# Designing a minibinder against MecI

The target was the methicillin resistance regulatory protein MecI, from Planctomycetota.

Target sequence: MTRKTNNRVELTKCEAEVMEVVWDRQCVTVNDVVDSIDRNLAYTTVLTTMRILEDKGIVARGEKIGRALTYTAKVSRDQVRAGMLRALTDQLFGGSARSLVLSLIQSEAVSIDDIEAVKHAAAQLDDGQRGL

Starting binder: SNLSKMSKKELKRLLSKFAKVGAKIAKKKDDSPEQKELLKKDIEVLAFFLGVDSDELEKFIKKEFPGYSAKALRIAIVMLAALIYIFN

Structure prediction before any mutation:
């Protein structure tokens, strides 16, 4: 049985970009993240974002590589998705995202083909490389 | 850049279905500046779920769905994000 997640796992755009690298690589330095993000973010911006994520309990410091601190994820991508979805549904539906989706399925707003398209796309996002 | 592995065709199809439902659920049009700001945030969340650039997704949504209020689009976005979450 799953308890309700902590809504404080909501990520900003920059935090999400950093976390995608952390989840993909499992153990990163700040420079690893700077080099991996497509847009030019300053080292200090990524460092500050990493400290915020650490303060939120989303990442933890790991063993050093040379003199560089490493970071690992303490929360999964799925846990973050759950928190973000809850925040969205609180504003519109009072926090009942599962009830919303069940209503869509039962009301015929969502077909079997629609479900399969979403499953196929979601599986490719988690398995693989984001297509860039 | 490019929309991820969910093709633009599939994304357009699903959002079209959900925007129609969202317009009915909204019960009244709400295109206030507050709803437009919240729509931008909701688009950023959907972009995270899809693994795509949020600015590109915003441009796509504005281009493809100009006839829907911000609140209707927000409902559609939440529906799609919820489906991605549940079937992931």
């Amino acid at each position: 049985m799953t308890r309700k997640t902590n809504n404080r796992v909501e990520l900003t755009k920059c935090e999400a970009e950093v976390m995608e690298v952390v989840w993909d690589r499992q153990c990163v330095t700040v420079n690893d993240v700077v080099d991996s993000i497509d847009r030019n973010l300053a080292y200090t911006t990524v460092l500050t974002t990493m400290r915020i994520l650490e303060d939120k309990g989303i990442v933890a410091r790991g063993e050093k590589i040379g003199r560089a601190l490493t970071y690992t994820a303490k929360v999964s991508r799925d846990q973050v998705r759950a928190g973000m979805l809850r925040a969205l549904t609180d504003q519109l539906f009072g926090g009942s995202a599962r009830s919303l989706v069940l209503s869509l399925i039962q009301s015929e707003a969502v077909s079997i083909d629609d479900i399969e398209a979403v499953k196929h796309a979601a599986a490719q996002l988690d398995d693989g490389q984001r297509g860039l | 850049s490019n929309l991820s592995k969910m093709s633009k065709k599939e994304l357009k199809r699903l959002l079209s279905k959900f925007a129609k439902v969202g317009a009915k659920i909204a019960k009244k049009k709400d295109d206030s500046p507050e709803q437009k700001e919240l729509l931008k945030k909701d688009i950023e969340v959907l972009a995270f779920f899809l693994g795509v650039d949020s600015d590109e997704l915003e441009k796509f949504i504005k281009k493809e769905f100009p006839g829907y209020s911000a609140k209707a689009l927000r409902i559609a976005i939440v529906m799609l994000a919820a489906l991605i979450y549940i079937f992931n």

Every structure and outcome here was predicted by computer, and none was confirmed by experiment.

## The binder's second and fourth helices

We begin with a design that combined D42E and L83I. The binder's D42, in helix 2, lay against the target's L88, while L83, in helix 4, met the target's V110 and V118. Carrying both substitutions, the binder was predicted to attach less firmly than the starting sequence, which remained the current lead. The model could not place the variant reliably, and the two changes could not be judged separately.

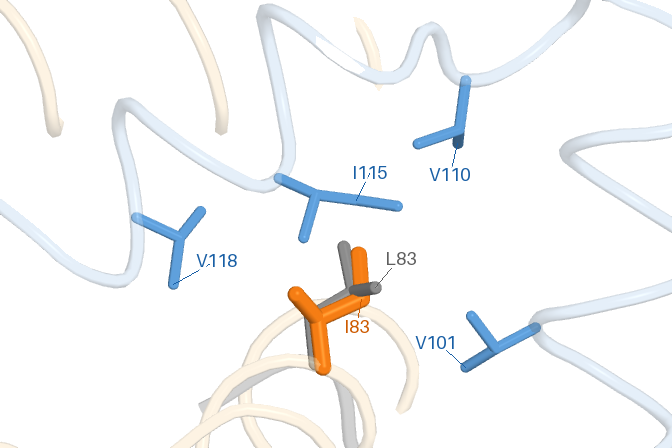
L83I near V101, V110, I115 and V118, with the old side chain in gray, the new one in orange and the target's residues in blue. The close-ups each come from a single predicted structure, whose polar contacts are dashed; the description keeps to bonds found in a majority of the models.

Next came Y85I, in helix 4, where the tyrosine rested against the target's R81, A82 and L85. Against the current lead, the predicted advantage in binding went to the lead. No dependable complex emerged, but a short, branched isoleucine probably could not cover the surface that the ring had spanned.

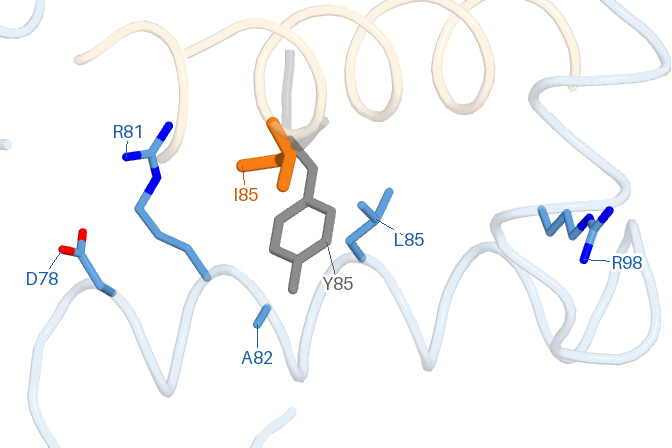
Y85I with the target's D78, R81, A82 and L85.

The following design paired D55I with M79N. The binder's D55, in helix 3, only grazed the target's K13, and M79, in helix 4, leaned on the target's L104. Predicted affinity decreased, and the binding arrangement was uncertain. A polar amide beside leucine could have been costly, as could losing an acid near lysine.

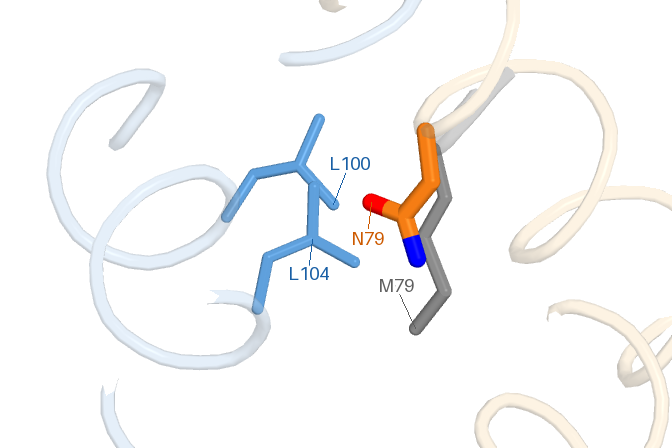
M79N beside the target's L100 and L104.

Then came M79L with A81I, both in helix 4. Methionine met the target's L104, as before, and alanine hardly reached the target's L85. From what the model said, the pair likely enhanced binding, and this design became the current lead. L79 now touched the target's L100 as well as L104, and I81 settled against the target's L85. Fuller nonpolar packing was a plausible reason, though neither substitution could claim the gain alone.

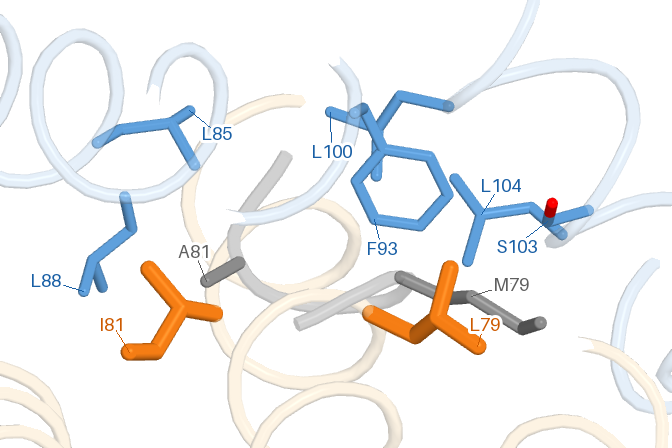
M79L and A81I among the target's L85, L88, F93, L100 and L104.

## Facing the target's R81, L85 and L104

With L79 and I81 in place, the next design added F49I and F87M. The binder's F49, in helix 2, lay against the target's R81, and F87, in helix 4, just brushed the target's V118. With these substitutions, the binder was expected to attach far less firmly. The model found no convincing placement. Two aromatic rings had gone at once, so their individual importance stayed open.

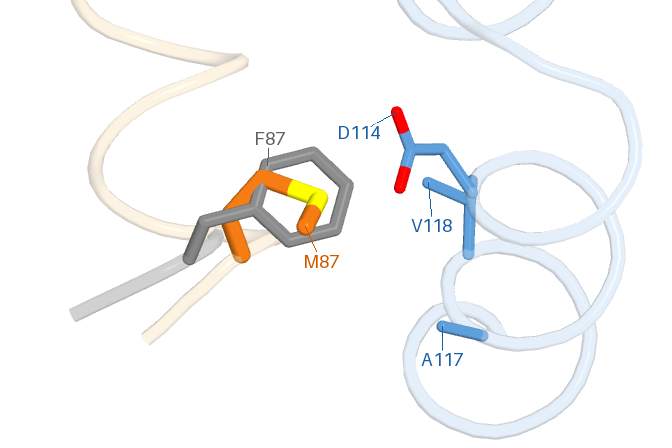
F87M near the target's D114, A117 and V118, with the variant laid onto the earlier design's pose.

L79T changed the leucine that sat against the target's L100 and L104. Compared with the current lead, the variant was at a large disadvantage in predicted binding. Its position on the target was unresolved. Threonine is shorter, partly polar and less comfortable in a helix, so it probably served this greasy patch poorly.

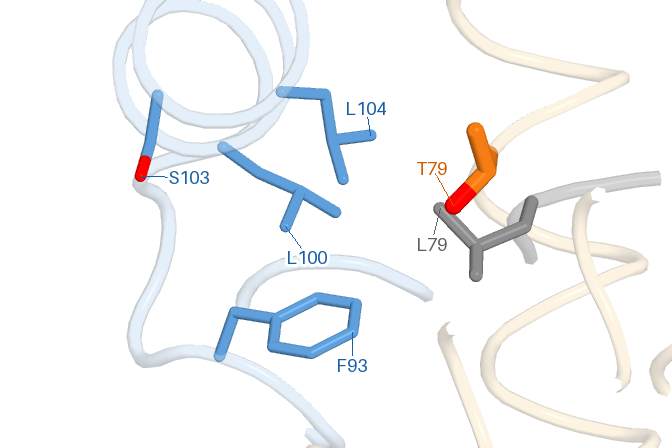
L79T with the target's F93, L100, S103 and L104.

F49Q put an amide in place of the ring beside the target's R81. Computed affinity fell far below that of the current lead, with no trustworthy geometry to inspect. A phenyl ring offers a broad face to an arginine side chain, and a flexible, polar glutamine may have been unable to supply that.

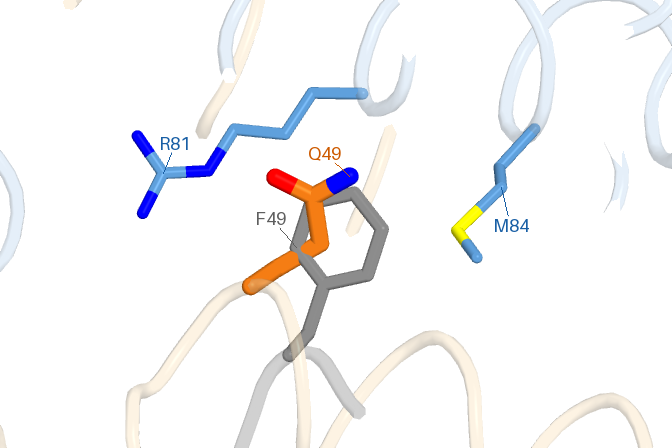
F49Q beside the target's R81 and M84.

A82K altered a helix 4 alanine that nestled against the target's L85. According to the model, this likely diminished binding. The complex could not be drawn with confidence, but a long, charged side chain would plausibly struggle in a snug, nonpolar spot.

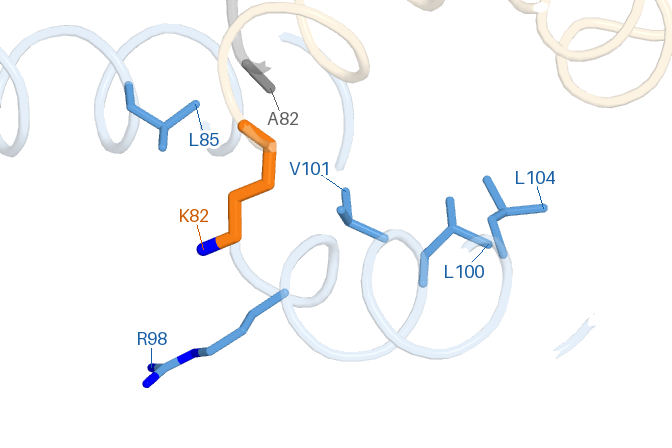
A82K amid the target's L85, R98, L100, V101 and L104.

F49Y added a hydroxyl to the binder's ring at the target's R81. Carrying it, the binder was predicted to hold on less firmly, though the setback was smaller than with glutamine. Again the placement was unreliable. Keeping the ring may have preserved some of the fit, while the hydroxyl may have lacked room or a partner.

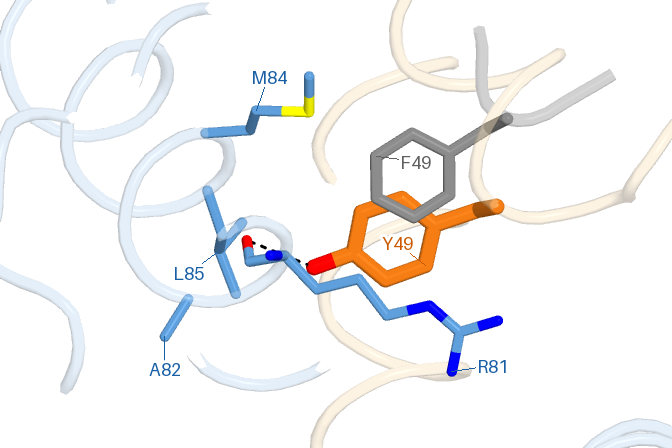
F49Y with the target's R81, A82, M84 and L85.

F49L exchanged that same ring, against the target's R81, for an aliphatic side chain. In predicted binding, the current lead came out far ahead, and the variant had no well-defined position. Alongside the other substitutions here, this suggested that hydrophobicity alone was insufficient and that the flat shape of phenylalanine mattered.

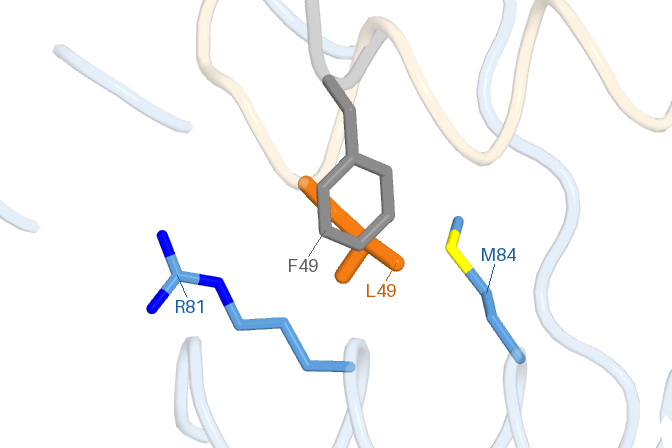
F49L next to the target's R81 and M84.

## Around the target's L88 and L92

D42L replaced a helix 2 aspartate that, in the current lead, only skimmed the target's L88 and L92. Modelled affinity dropped sharply, and no credible complex was obtained. Leucine might seem a natural partner for two target leucines, and the aspartate's faint contacts did not explain the result.

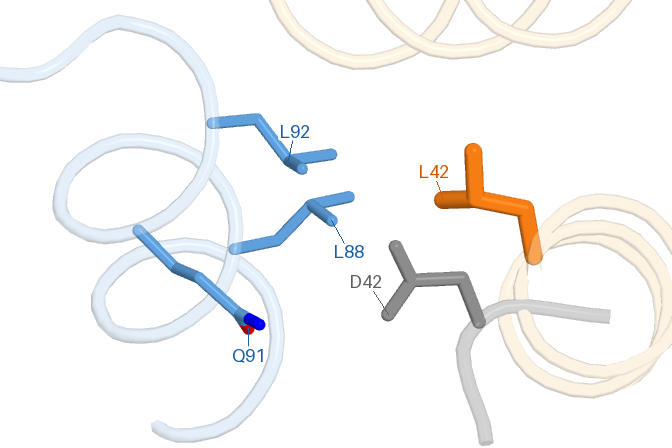
D42L near the target's L88, Q91 and L92.

D42Y put an aromatic ring at the same point of light contact with the target's L88 and L92. From what the model said, it likely weakened binding a great deal. The arrangement was again uncertain. Every replacement tried here was larger than aspartate, including the earlier glutamate in a paired design, so limited space was one possible explanation.

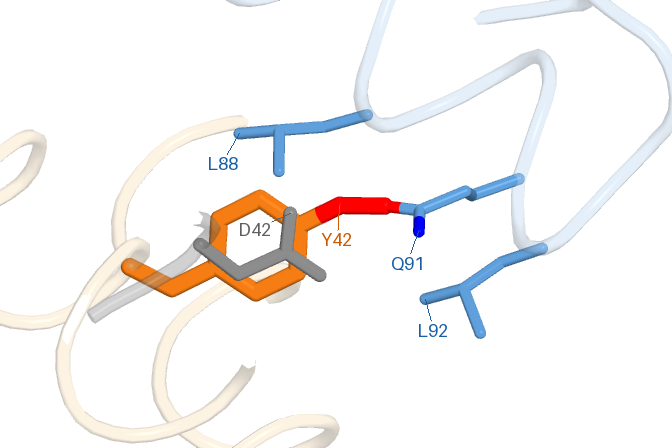
D42Y near the target's L88, Q91 and L92.

R74W and I75Y came together in helix 4. The binder's R74 made a hydrogen bond to the target's Q91 and lay along its L92, while I75 met the target's F93. With both substitutions, the binder was expected to attach much less firmly. The model could not settle on a complex. Losing the hydrogen bond or crowding the site with two large rings could each have contributed.

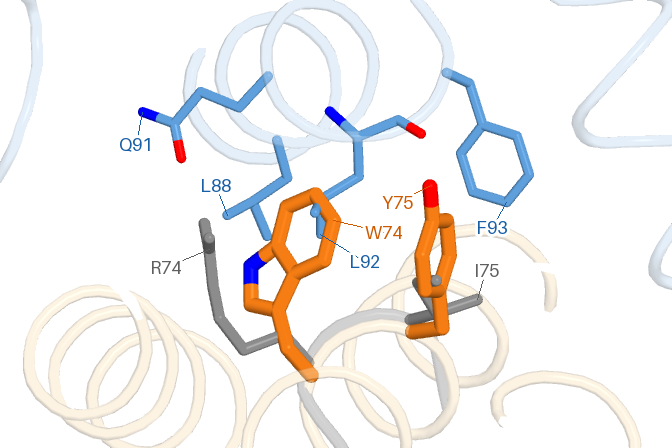
R74W and I75Y by the target's L88, Q91, L92 and F93, with the variant laid onto the earlier design's pose.

V45F enlarged a helix 2 valine that fitted against the target's M84 and L88. The predicted binding comparison strongly favored the current lead. Without a reliable structure we could only infer the cause, but a ring was probably too bulky for the space valine occupied.

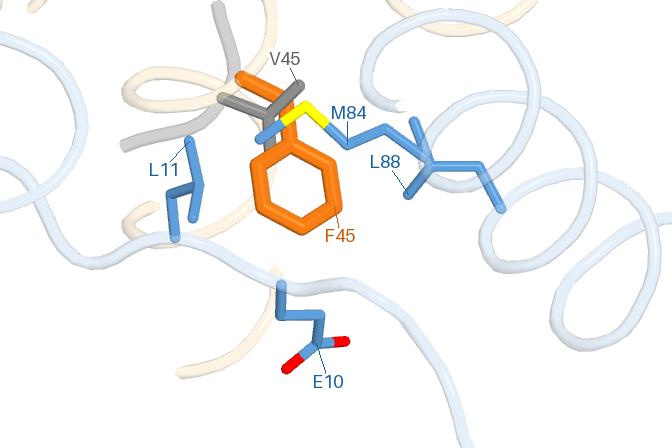
V45F with the target's L11, M84 and L88.

## Charged residues at the periphery

K28E reversed the charge of a binder loop residue that had no consistent contact with the target. Predicted affinity increased, and this design became the current lead, keeping L79 and I81. The glutamate made no lasting contact either, so the contacts did not account for the gain. An effect on overall charge or on the binder's own fold was conceivable.

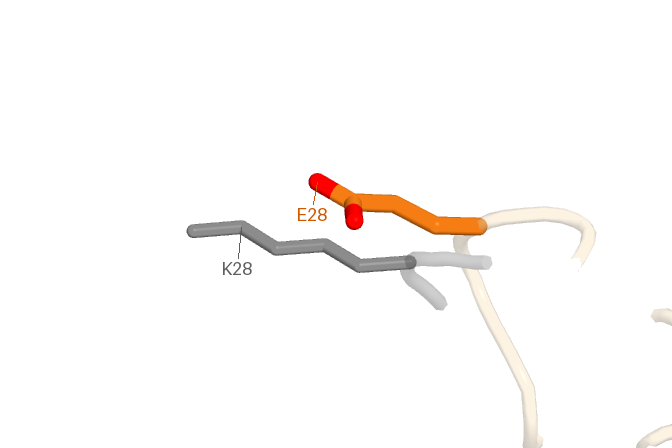
K28E, with no target residue close enough to be drawn.

S54N and D55S changed neighbors in helix 3. In the current lead, S54 lightly touched the target's K13, and D55 formed a salt bridge with it. The model indicated that the pair likely reduced binding by a wide margin. Neither new residue kept hold of the target. Elsewhere, the binder's D42 gained contact with the target's L88, and F49 lost the contact it had by then with the target's M84. The missing salt bridge was a reasonable suspect, although D55S was never tested alone.

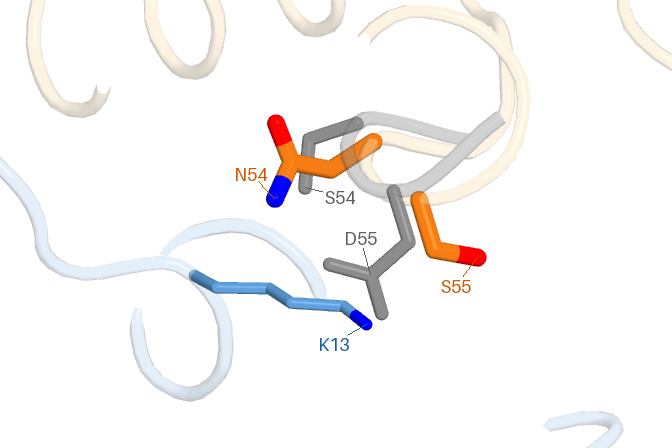
S54N and D55S beside the target's K13.

R13E reversed a charge in helix 1, where the arginine formed a salt bridge with the target's D114. Carrying it, the binder was predicted to attach far less firmly. The glutamate found no stable partner, and the binder moved. Its L14 left the target's D114 for A117 and V118, and its L83 reached the target's V101. Its M6 and F49 lost the target's V118 and M84, respectively. Repulsion between the new acid and D114 may have driven the rearrangement.

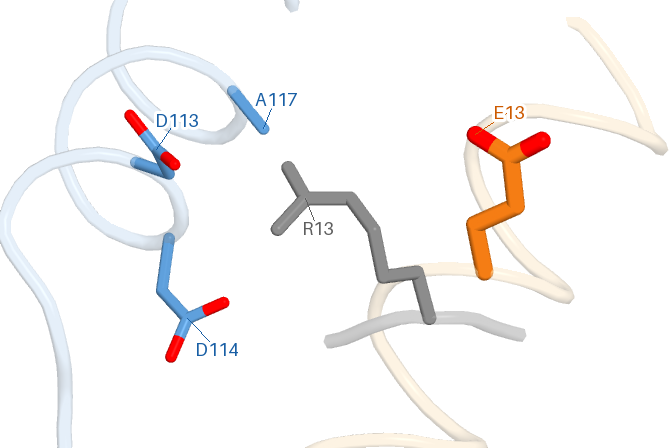
R13E near the target's D113, D114 and A117.

## The patch around the target's V110

L83M returned to the helix 4 leucine that rested on the target's V110 and V118. Set against the current lead, the variant trailed by a long way in predicted binding. Yet methionine kept those partners and added the target's V101 and I115, while the binder's L79 and I86 picked up the target's L100 and V101, respectively. Against that, the binder's M6 lost the target's V118, and K71 lost the target's L92. The contacts gave no clear explanation, and touching more of the target was evidently no guarantee of a better prediction.

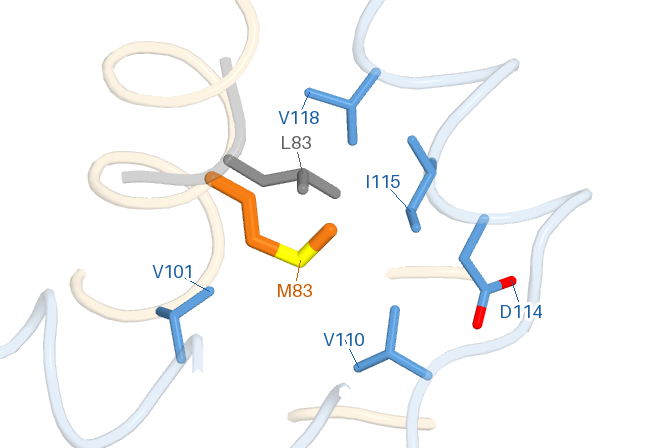
L83M among the target's V101, V110, I115 and V118.

L83K placed a positive charge at that same leucine, against the target's V110 and V118. Predicted affinity rose, and this design became the current lead. The lysine formed a hydrogen bond to the backbone of the target's A109, and the binder took up a different position, with its F87 against the target's V110 and D114. Helix 1 gave up contacts: the binder's R13 and L14 parted from the target's D114, and M6 from the target's V118. Lysine can donate a side-chain hydrogen bond, which leucine, isoleucine and methionine cannot, and that may have favored the new arrangement.

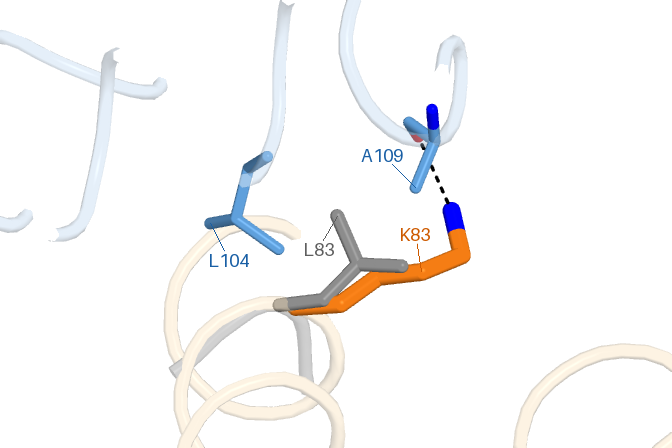
L83K with the target's L104 and A109, with the old binder laid onto the new pose.

## The assembled interface

That design was the best overall. It carried K28E, M79L, A81I and L83K, its modelled interface was confident, and its predicted binding was far better than that of the starting binder.

Final binder: SNLSKMSKKELKRLLSKFAKVGAKIAKEKDDSPEQKELLKKDIEVLAFFLGVDSDELEKFIKKEFPGYSAKALRIAIVLLIAKIYIFN

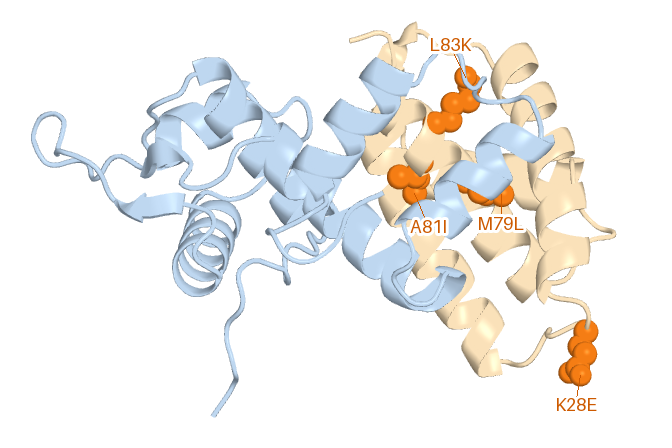
The whole final complex, with the target in pale blue, the binder in pale orange and the side chains that differ from the start as orange spheres.

## What MecI wants from a binder

The predictions favored a largely nonpolar face built from helices 2 and 4. On helix 2, that meant a compact valine at 45 against the target's M84 and L88, and phenylalanine at 49 against its R81 and M84. The binder's F48, never varied, reached across to the target's A16, W23 and V80.

On helix 4, they favored leucine at 79 by the target's F93 and L104, together with isoleucine at 81, a small alanine at 82 and tyrosine at 85 around the target's L85. The binder's I75 and V78 covered the target's F93, while I86 and F87 met the stretch from the target's V110 to A121.

Polar contacts completed the modelled interface: the binder's R74 with the target's Q91, K83 with the target's A109 backbone, and an acid by the target's K13, supplied in the final complex by D53. Glutamate was preferred to lysine at binder position 28, for reasons that remained unclear.

The predictions argued against extra bulk at binder positions 42, 45 and 82, paired large rings at 74 and 75, small polar residues at 79, methionine at 83, and trading away phenylalanine at 49 or tyrosine at 85. They also disfavored an acid at binder position 13 while it faced the target's D114, although the final arrangement did without the original salt bridge there.